User: The target is the FeoA domain protein from Eubacterium: MKKLPLSCVPIGAVGFVDCVADISSKKRLVEMGFTKKARVIPLHISPGGDPVAYFVKGVVIAVRHEDAENILVTIGEE

The starting nanobody, numbered sequentially, is: DVQLVESGGGLVQPGGSLRLSCAASESNFGRGNMAWYRQGPGEQRELVAVIFSDDDPDYADSVKGRFTISRDNAKNMVYLLMSNLRPEDTAVYYCNRIAGGPWGQGTQVTVSS

Predicted complex (target, then binder):
Amino acid sequence: MKKLPLSCVPIGAVGFVDCVADISSKKRLVEMGFTKKARVIPLHISPGGDPVAYFVKGVVIAVRHEDAENILVTIGEE
Amino acid sequence: DVQLVESGGGLVQPGGSLRLSCAASESNFGRGNMAWYRQGPGEQRELVAVIFSDDDPDYADSVKGRFTISRDNAKNMVYLLMSNLRPEDTAVYYCNRIAGGPWGQGTQVTVSS
């Protein structure tokens, strides 16, 4: 499976988290639920074009593009 | 246009159970990633439960262990079985695709003693 940034996942598609890049926000993103194999769905884009709301582990979380591009996912298969 | 009809709501005492139903006018609408949302008085609509296209479910933390989402593709129906209901579960409940779309009228659930 090819890995891609969460920011590139189309609205309504299901991504499966592979890893979070080693950036300053990594610990916070992992604590929010972006852990290996978690299902993440982009739900909608905020009126200003950023952040995007994502469904993950039972909650809807707004994630800015600068963070979402550092969450690597796979699409369509586990 | 797809029409969504929620039903099964009502008045129930705390600790009670209800099963909500969602019928979609187009047979393939309900086969994807579907969700139940709710909106309480003066509150924003919040996601409650989701069923993914492979029938795997997930739930908001506030309802885990009490609510069960399911689907019957033969009947083109999505369900929400609610158990051990509490007053804070009082809301209008809506079904839709996870990404959203046209909203139905919803079905009122009222939990009071």

Every structure and binding effect discussed here is a computer prediction, not a measurement.

In the first round, can the D58E variant out-bind the starting design?

Advisor: No, it is predicted to tie. The replacement lengthens an acidic side chain in the binder's CDR2 by one carbon. Neither version settles into a reliable position on the target, so there are no contacts to compare. The starting design remains the incumbent.

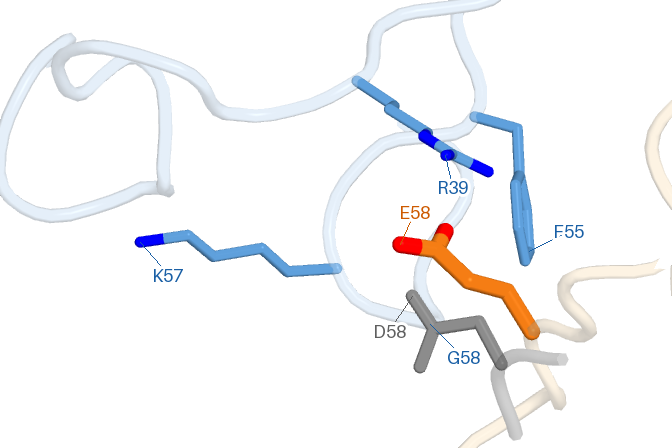
D58E near target R39, F55, K57 and G58, with the old side chain gray, the new one orange and target residues blue. Here and below, any dashes link polar atoms that lie close in one sampled model; the text follows the consensus of the predictions, so the two can differ.

User: With A99R, is binding tightened or loosened?

Advisor: Seemingly neither, going by the prediction. The long, positive arginine in CDR3 only grazes target I11, G12 and E78, while the alanine version has no dependable placement. The replacement is not kept.

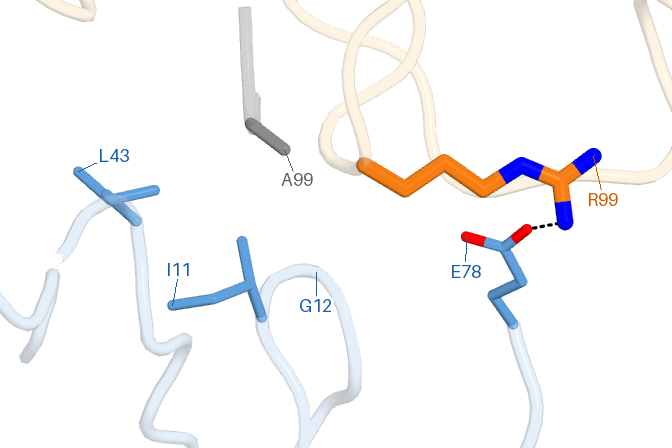
A99R with target I11, G12, L43 and E78.

User: Assume D54L is introduced. Is binding predicted to drop?

Advisor: Yes, it is predicted to drop. This CDR2 position trades a negative charge for a hydrophobic side chain. The aspartate may offer something leucine cannot, but with both complexes uncertain, no contact shows what.

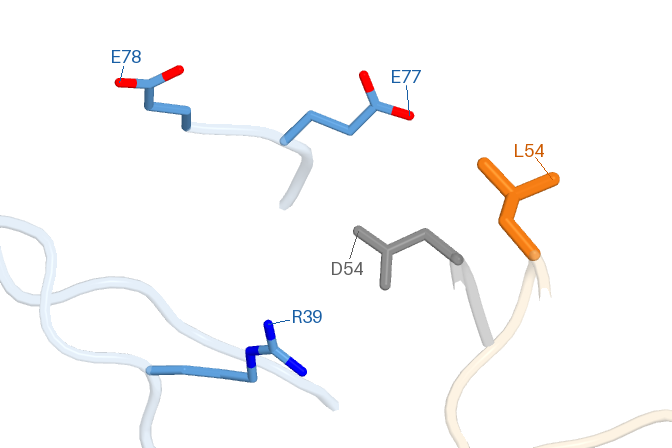
D54L with target R39, E77 and E78.

User: Can N33D/D58E out-bind the incumbent?

Advisor: No, the prediction is a tie. The pair adds a negative charge in CDR1 to the longer acid in CDR2. The binder still finds no convincing fit, and neither replacement is carried forward.

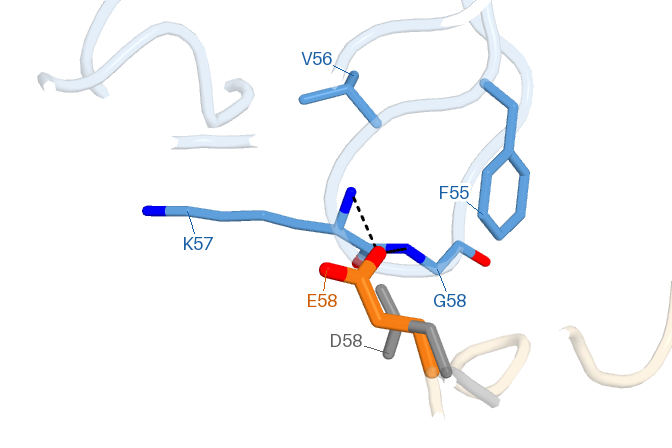
The D58E half of the pair, with target F55, V56, K57 and G58.

User: Does P57T tighten or loosen binding?

Advisor: Neither, as modelled. Threonine should free the CDR2 backbone from proline's ring, and it adds a hydroxyl, but the placement on the target stays unresolved. The incumbent stands.

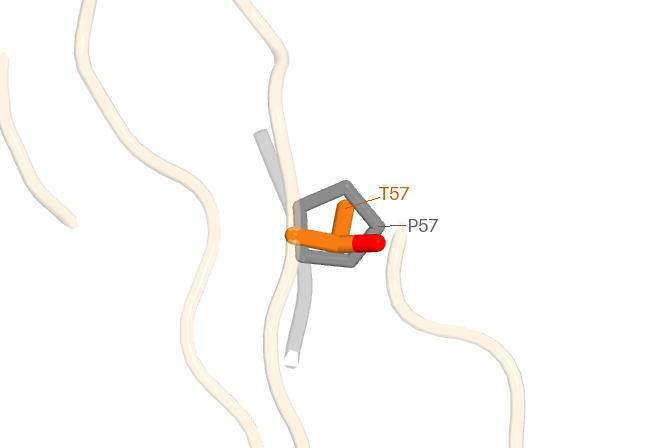
P57T, with no target residue close enough to draw.

User: Suppose D54I/I98V goes in. Is binding predicted to drop?

Advisor: Yes, a drop is predicted. CDR2 loses an acid and a hydrophobic side chain in CDR3 shrinks. The result resembles that of D54L, but without trustworthy contacts or separate variants, neither replacement can take the blame.

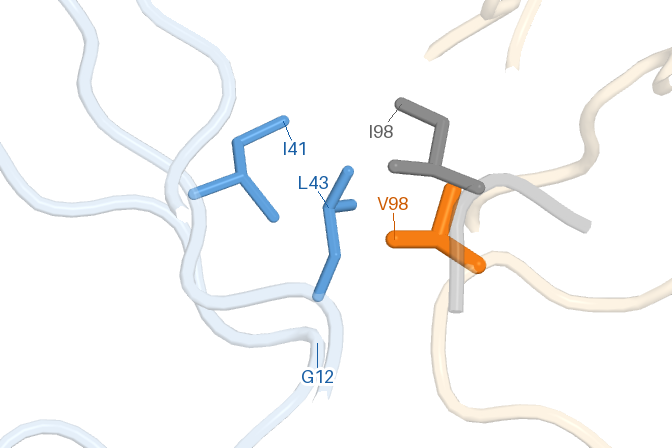
The I98V half of the pair, with target G12, I41 and L43.

User: Can D58V out-bind the incumbent?

Advisor: No, it is predicted to fall short. Glutamate is tolerated here and valine is not, which suggests a preference for an acid, or a dislike of branching next to the backbone. The structures are too uncertain to say which.

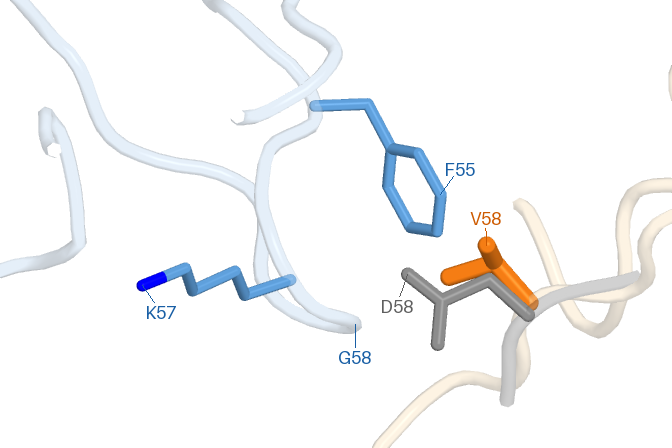
D58V with target F55, K57 and G58.

User: With D54E/D58I, is binding tightened or loosened?

Advisor: Loosened, by the look of the prediction. One CDR2 acid grows longer and the other becomes branched and hydrophobic, as in D58V. Either could be responsible, and again no reliable binding arrangement emerges.

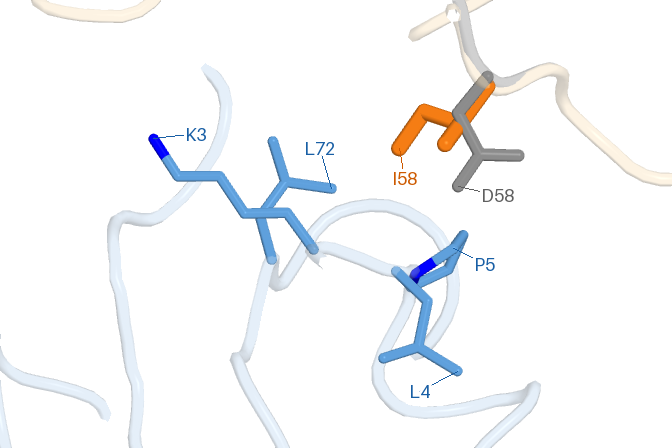
D58I, with the old binder laid onto the new pose, near target K3, L4, P5 and L72.

User: Assume D54E is introduced alone. Is binding predicted to drop?

Advisor: Yes, it is predicted to drop, even though the charge is preserved. The contacts remain unknown, but I infer that length matters at binder position 54 and that a negative charge is not enough. The starting design is still the incumbent.

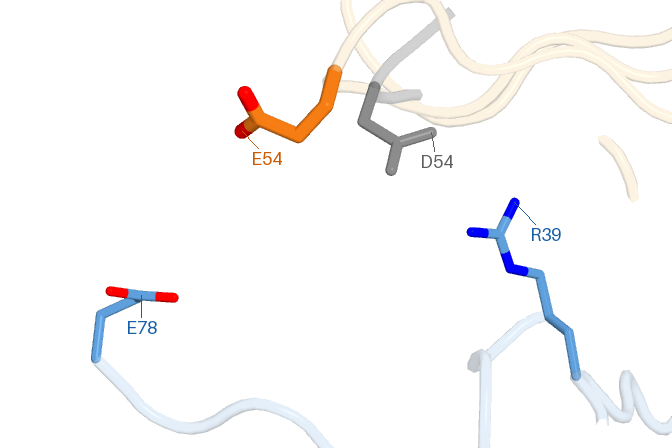
D54E with target R39 and E78.

User: Can D56E/G101S out-bind it?

Advisor: Yes, it is predicted to, and the binder now has a credible position on the target. E56 in CDR2 rests against target R39, where a longer acid plausibly suits the positive side chain. S101 in CDR3 makes no consistent contact, though replacing glycine could restrain the loop. Neither is tried alone, so the credit belongs to the pair, which gives the new incumbent.

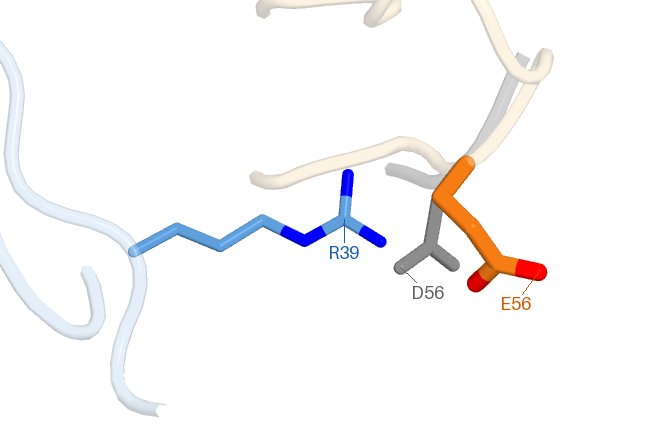
The D56E half of the pair, with target R39.

User: With I98L, is binding tightened or loosened?

Advisor: Tightened, according to the prediction. Both isoleucine and leucine at this CDR3 position lie against target G12 and I41, and the binder's framework L47 gains a contact with target L43. Leucine branches farther from the backbone and may fit better over the surface left open by the glycine. I98L is carried forward.

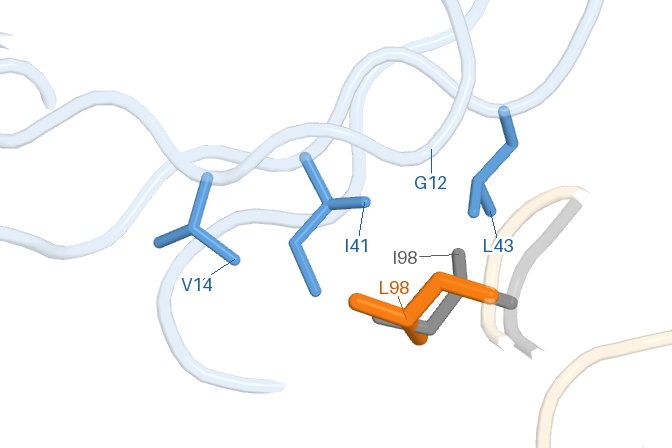
I98L with target G12, V14, I41 and L43.

User: Suppose D54N is introduced. Is binding predicted to drop?

Advisor: Yes, and the predicted drop is large. In the incumbent, D54 forms a salt bridge with target R39. Asparagine is nearly the same size but neutral, and with it the binder no longer has a reliable placement. Together with the leucine and glutamate results, this suggests the position needs both aspartate's charge and its short reach. D54 stays.

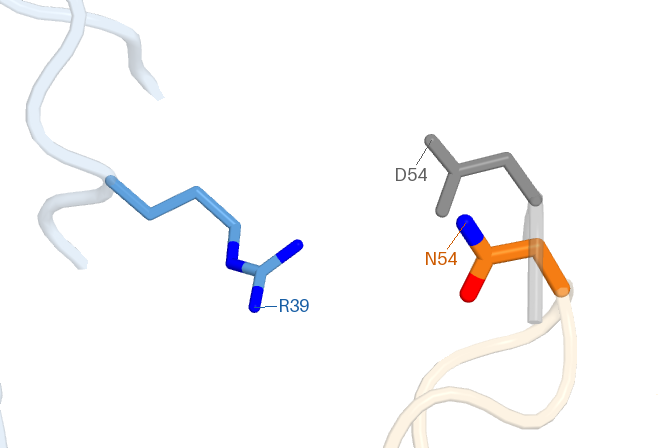
D54N with target R39.

User: Can A99R out-bind the current incumbent?

Advisor: Yes, in the prediction it can. Alanine sits against target I11, whereas arginine lies against G12, and the contact between binder L47 and target L43 disappears. That exchange does not obviously explain the gain. The same replacement ties in the starting design, so its value seems to depend on the replacements adopted since. A99R is kept.

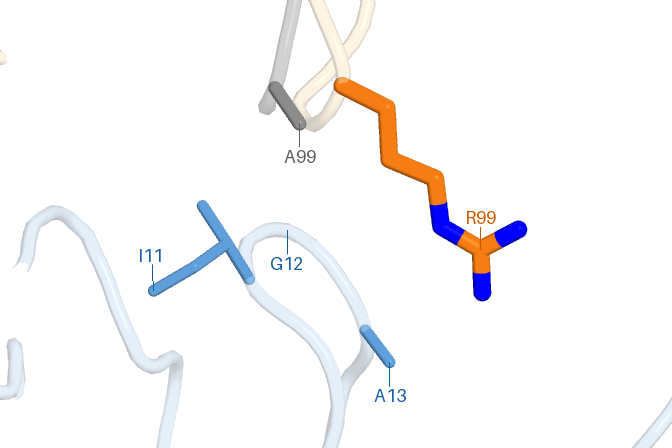
A99R with target I11, G12 and A13.

User: Does G32K tighten or loosen binding?

Advisor: It tightens it, as modelled. The CDR1 glycine has no lasting contact, while lysine just brushes target E78. That is the target's last residue and an acidic one, so a positive charge nearby may help even without a salt bridge. G32K joins the incumbent.

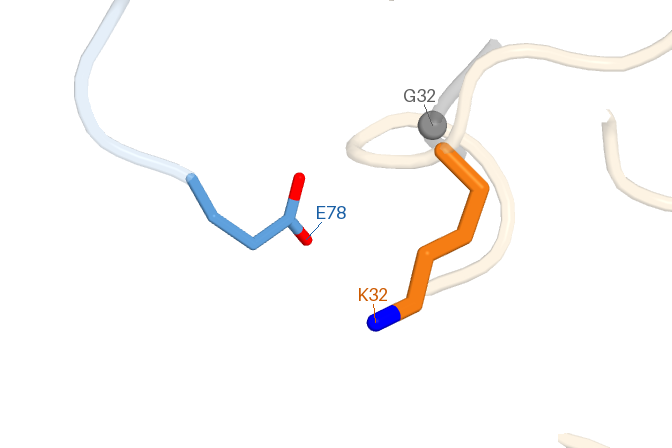
G32K with target E78.

User: Assume Y59L is introduced. Is binding predicted to drop?

Advisor: No, it is predicted to stay level. Tyrosine and leucine at this CDR2 position both only skim target F55 and G58, so the aromatic ring seems to contribute little. Binder V50 gains contacts with target I41 and F55, and binder L47 with target L43, but these bring no net benefit. Y59 stays.

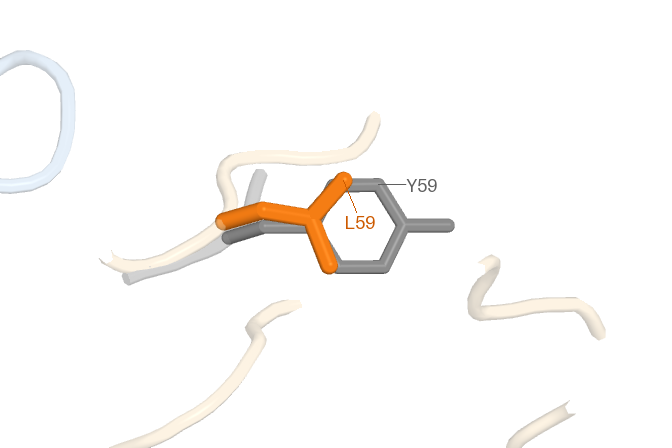
Y59L, with no target residue close enough to draw.

User: Can S53T out-bind the incumbent?

Advisor: Yes, it is expected to. Serine in CDR2 has no stable contact, and threonine makes only a glancing one with target E77. That is thin evidence for a cause, though the added methyl group might steady the loop next to D54. S53T is carried forward.

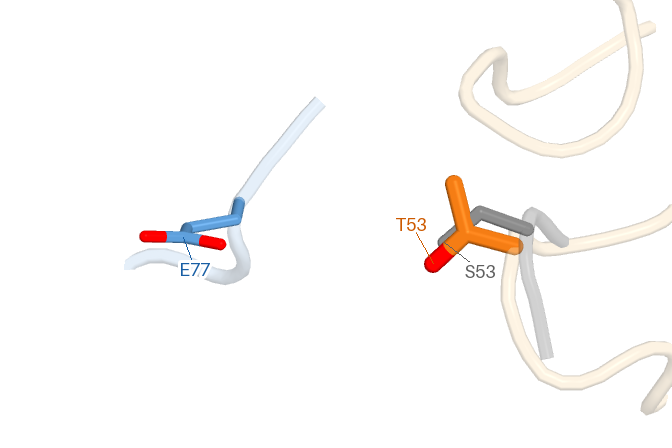
S53T with target E77.

User: With L98N/R99N, is binding tightened or loosened?

Advisor: Loosened greatly, by the prediction. N98 keeps leucine's contacts with target G12 and I41 and adds a hydrogen bond between its backbone and that of G12, but it puts a polar amide against a nonpolar surface. In the incumbent, R99 by now hydrogen-bonds to the backbone of target I11 and lies against G12, A13 and E78, whereas N99 only grazes I11 and G12. Binder R97 also loses its salt bridge with target E78, while binder L47 regains target L43.

The new contacts apparently cannot make up for the lost hydrophobic character, reach and charge, though the two replacements' shares cannot be separated. Neither is kept.

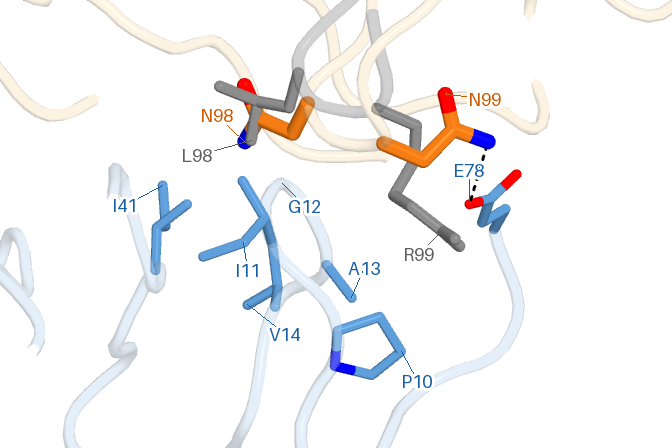
L98N/R99N with target P10, I11, G12, A13, V14, I41 and E78.

User: Suppose R97I goes in. Is binding predicted to drop?

Advisor: Yes, it is predicted to drop. R97 in CDR3 forms a salt bridge with target E78, and isoleucine, shorter and uncharged, holds no steady contact. Binder K32 also loses its contact with E78, so the arginine may help hold the target's tail in place. Binder L47 again reaches target L43, a contact that has now appeared in better, level and worse designs and so is a poor guide. R97 stays.

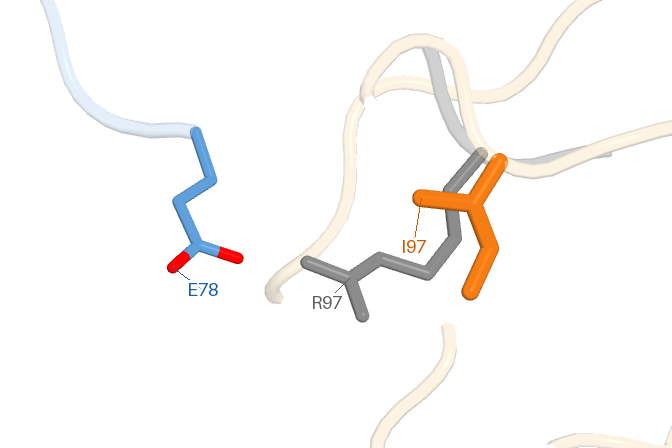
R97I with target E78.

User: Which design comes out best overall?

Advisor: The incumbent carrying G32K/S53T/D56E/I98L/A99R/G101S. It is predicted to bind far better than the starting design, and its interface is modelled with confidence.

Its sequence is: DVQLVESGGGLVQPGGSLRLSCAASESNFGRKNMAWYRQGPGEQRELVAVIFTDDEPDYADSVKGRFTISRDNAKNMVYLLMSNLRPEDTAVYYCNRLRGSPWGQGTQVTVSS

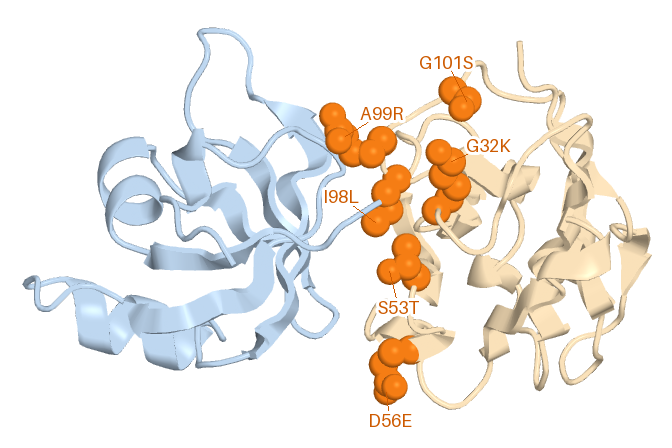
The whole final complex, with the target pale blue, the binder pale orange and side chains that differ from the start as orange spheres.

User: What does this target want from a binder?

Advisor: The predictions favor complementary charges at two sites, with hydrophobic packing on the target's strands and the loop beside them. Target R39 calls for acids: a short aspartate at binder position 54 for the salt bridge, and E56 alongside, although E56 is only tested together with S101. Target E78 calls for long, positive side chains. Binder R97 supplies the salt bridge, K32 and R99 rest against it, and N33 adds a hydrogen bond involving the backbone.

For the nonpolar surface, leucine is favored at binder position 98, over target G12 and I41, with R99 reaching along the target's I11 to A13 loop. Binder F52 covers target V14, R39 and I41, binder L47 and D58 meet target F55, and binder D61 makes a backbone hydrogen bond with target G58. Of these last four, only D58 is varied, and it tolerates glutamate. Threonine is preferred to serine at binder position 53, for reasons the contacts leave unclear.

The predictions argue against neutralizing or lengthening D54, placing valine at 58, trading R97 for isoleucine, or putting asparagines at 98 and 99 together. Extra contacts alone are no reason to expect tighter binding, especially when they come at the cost of a salt bridge.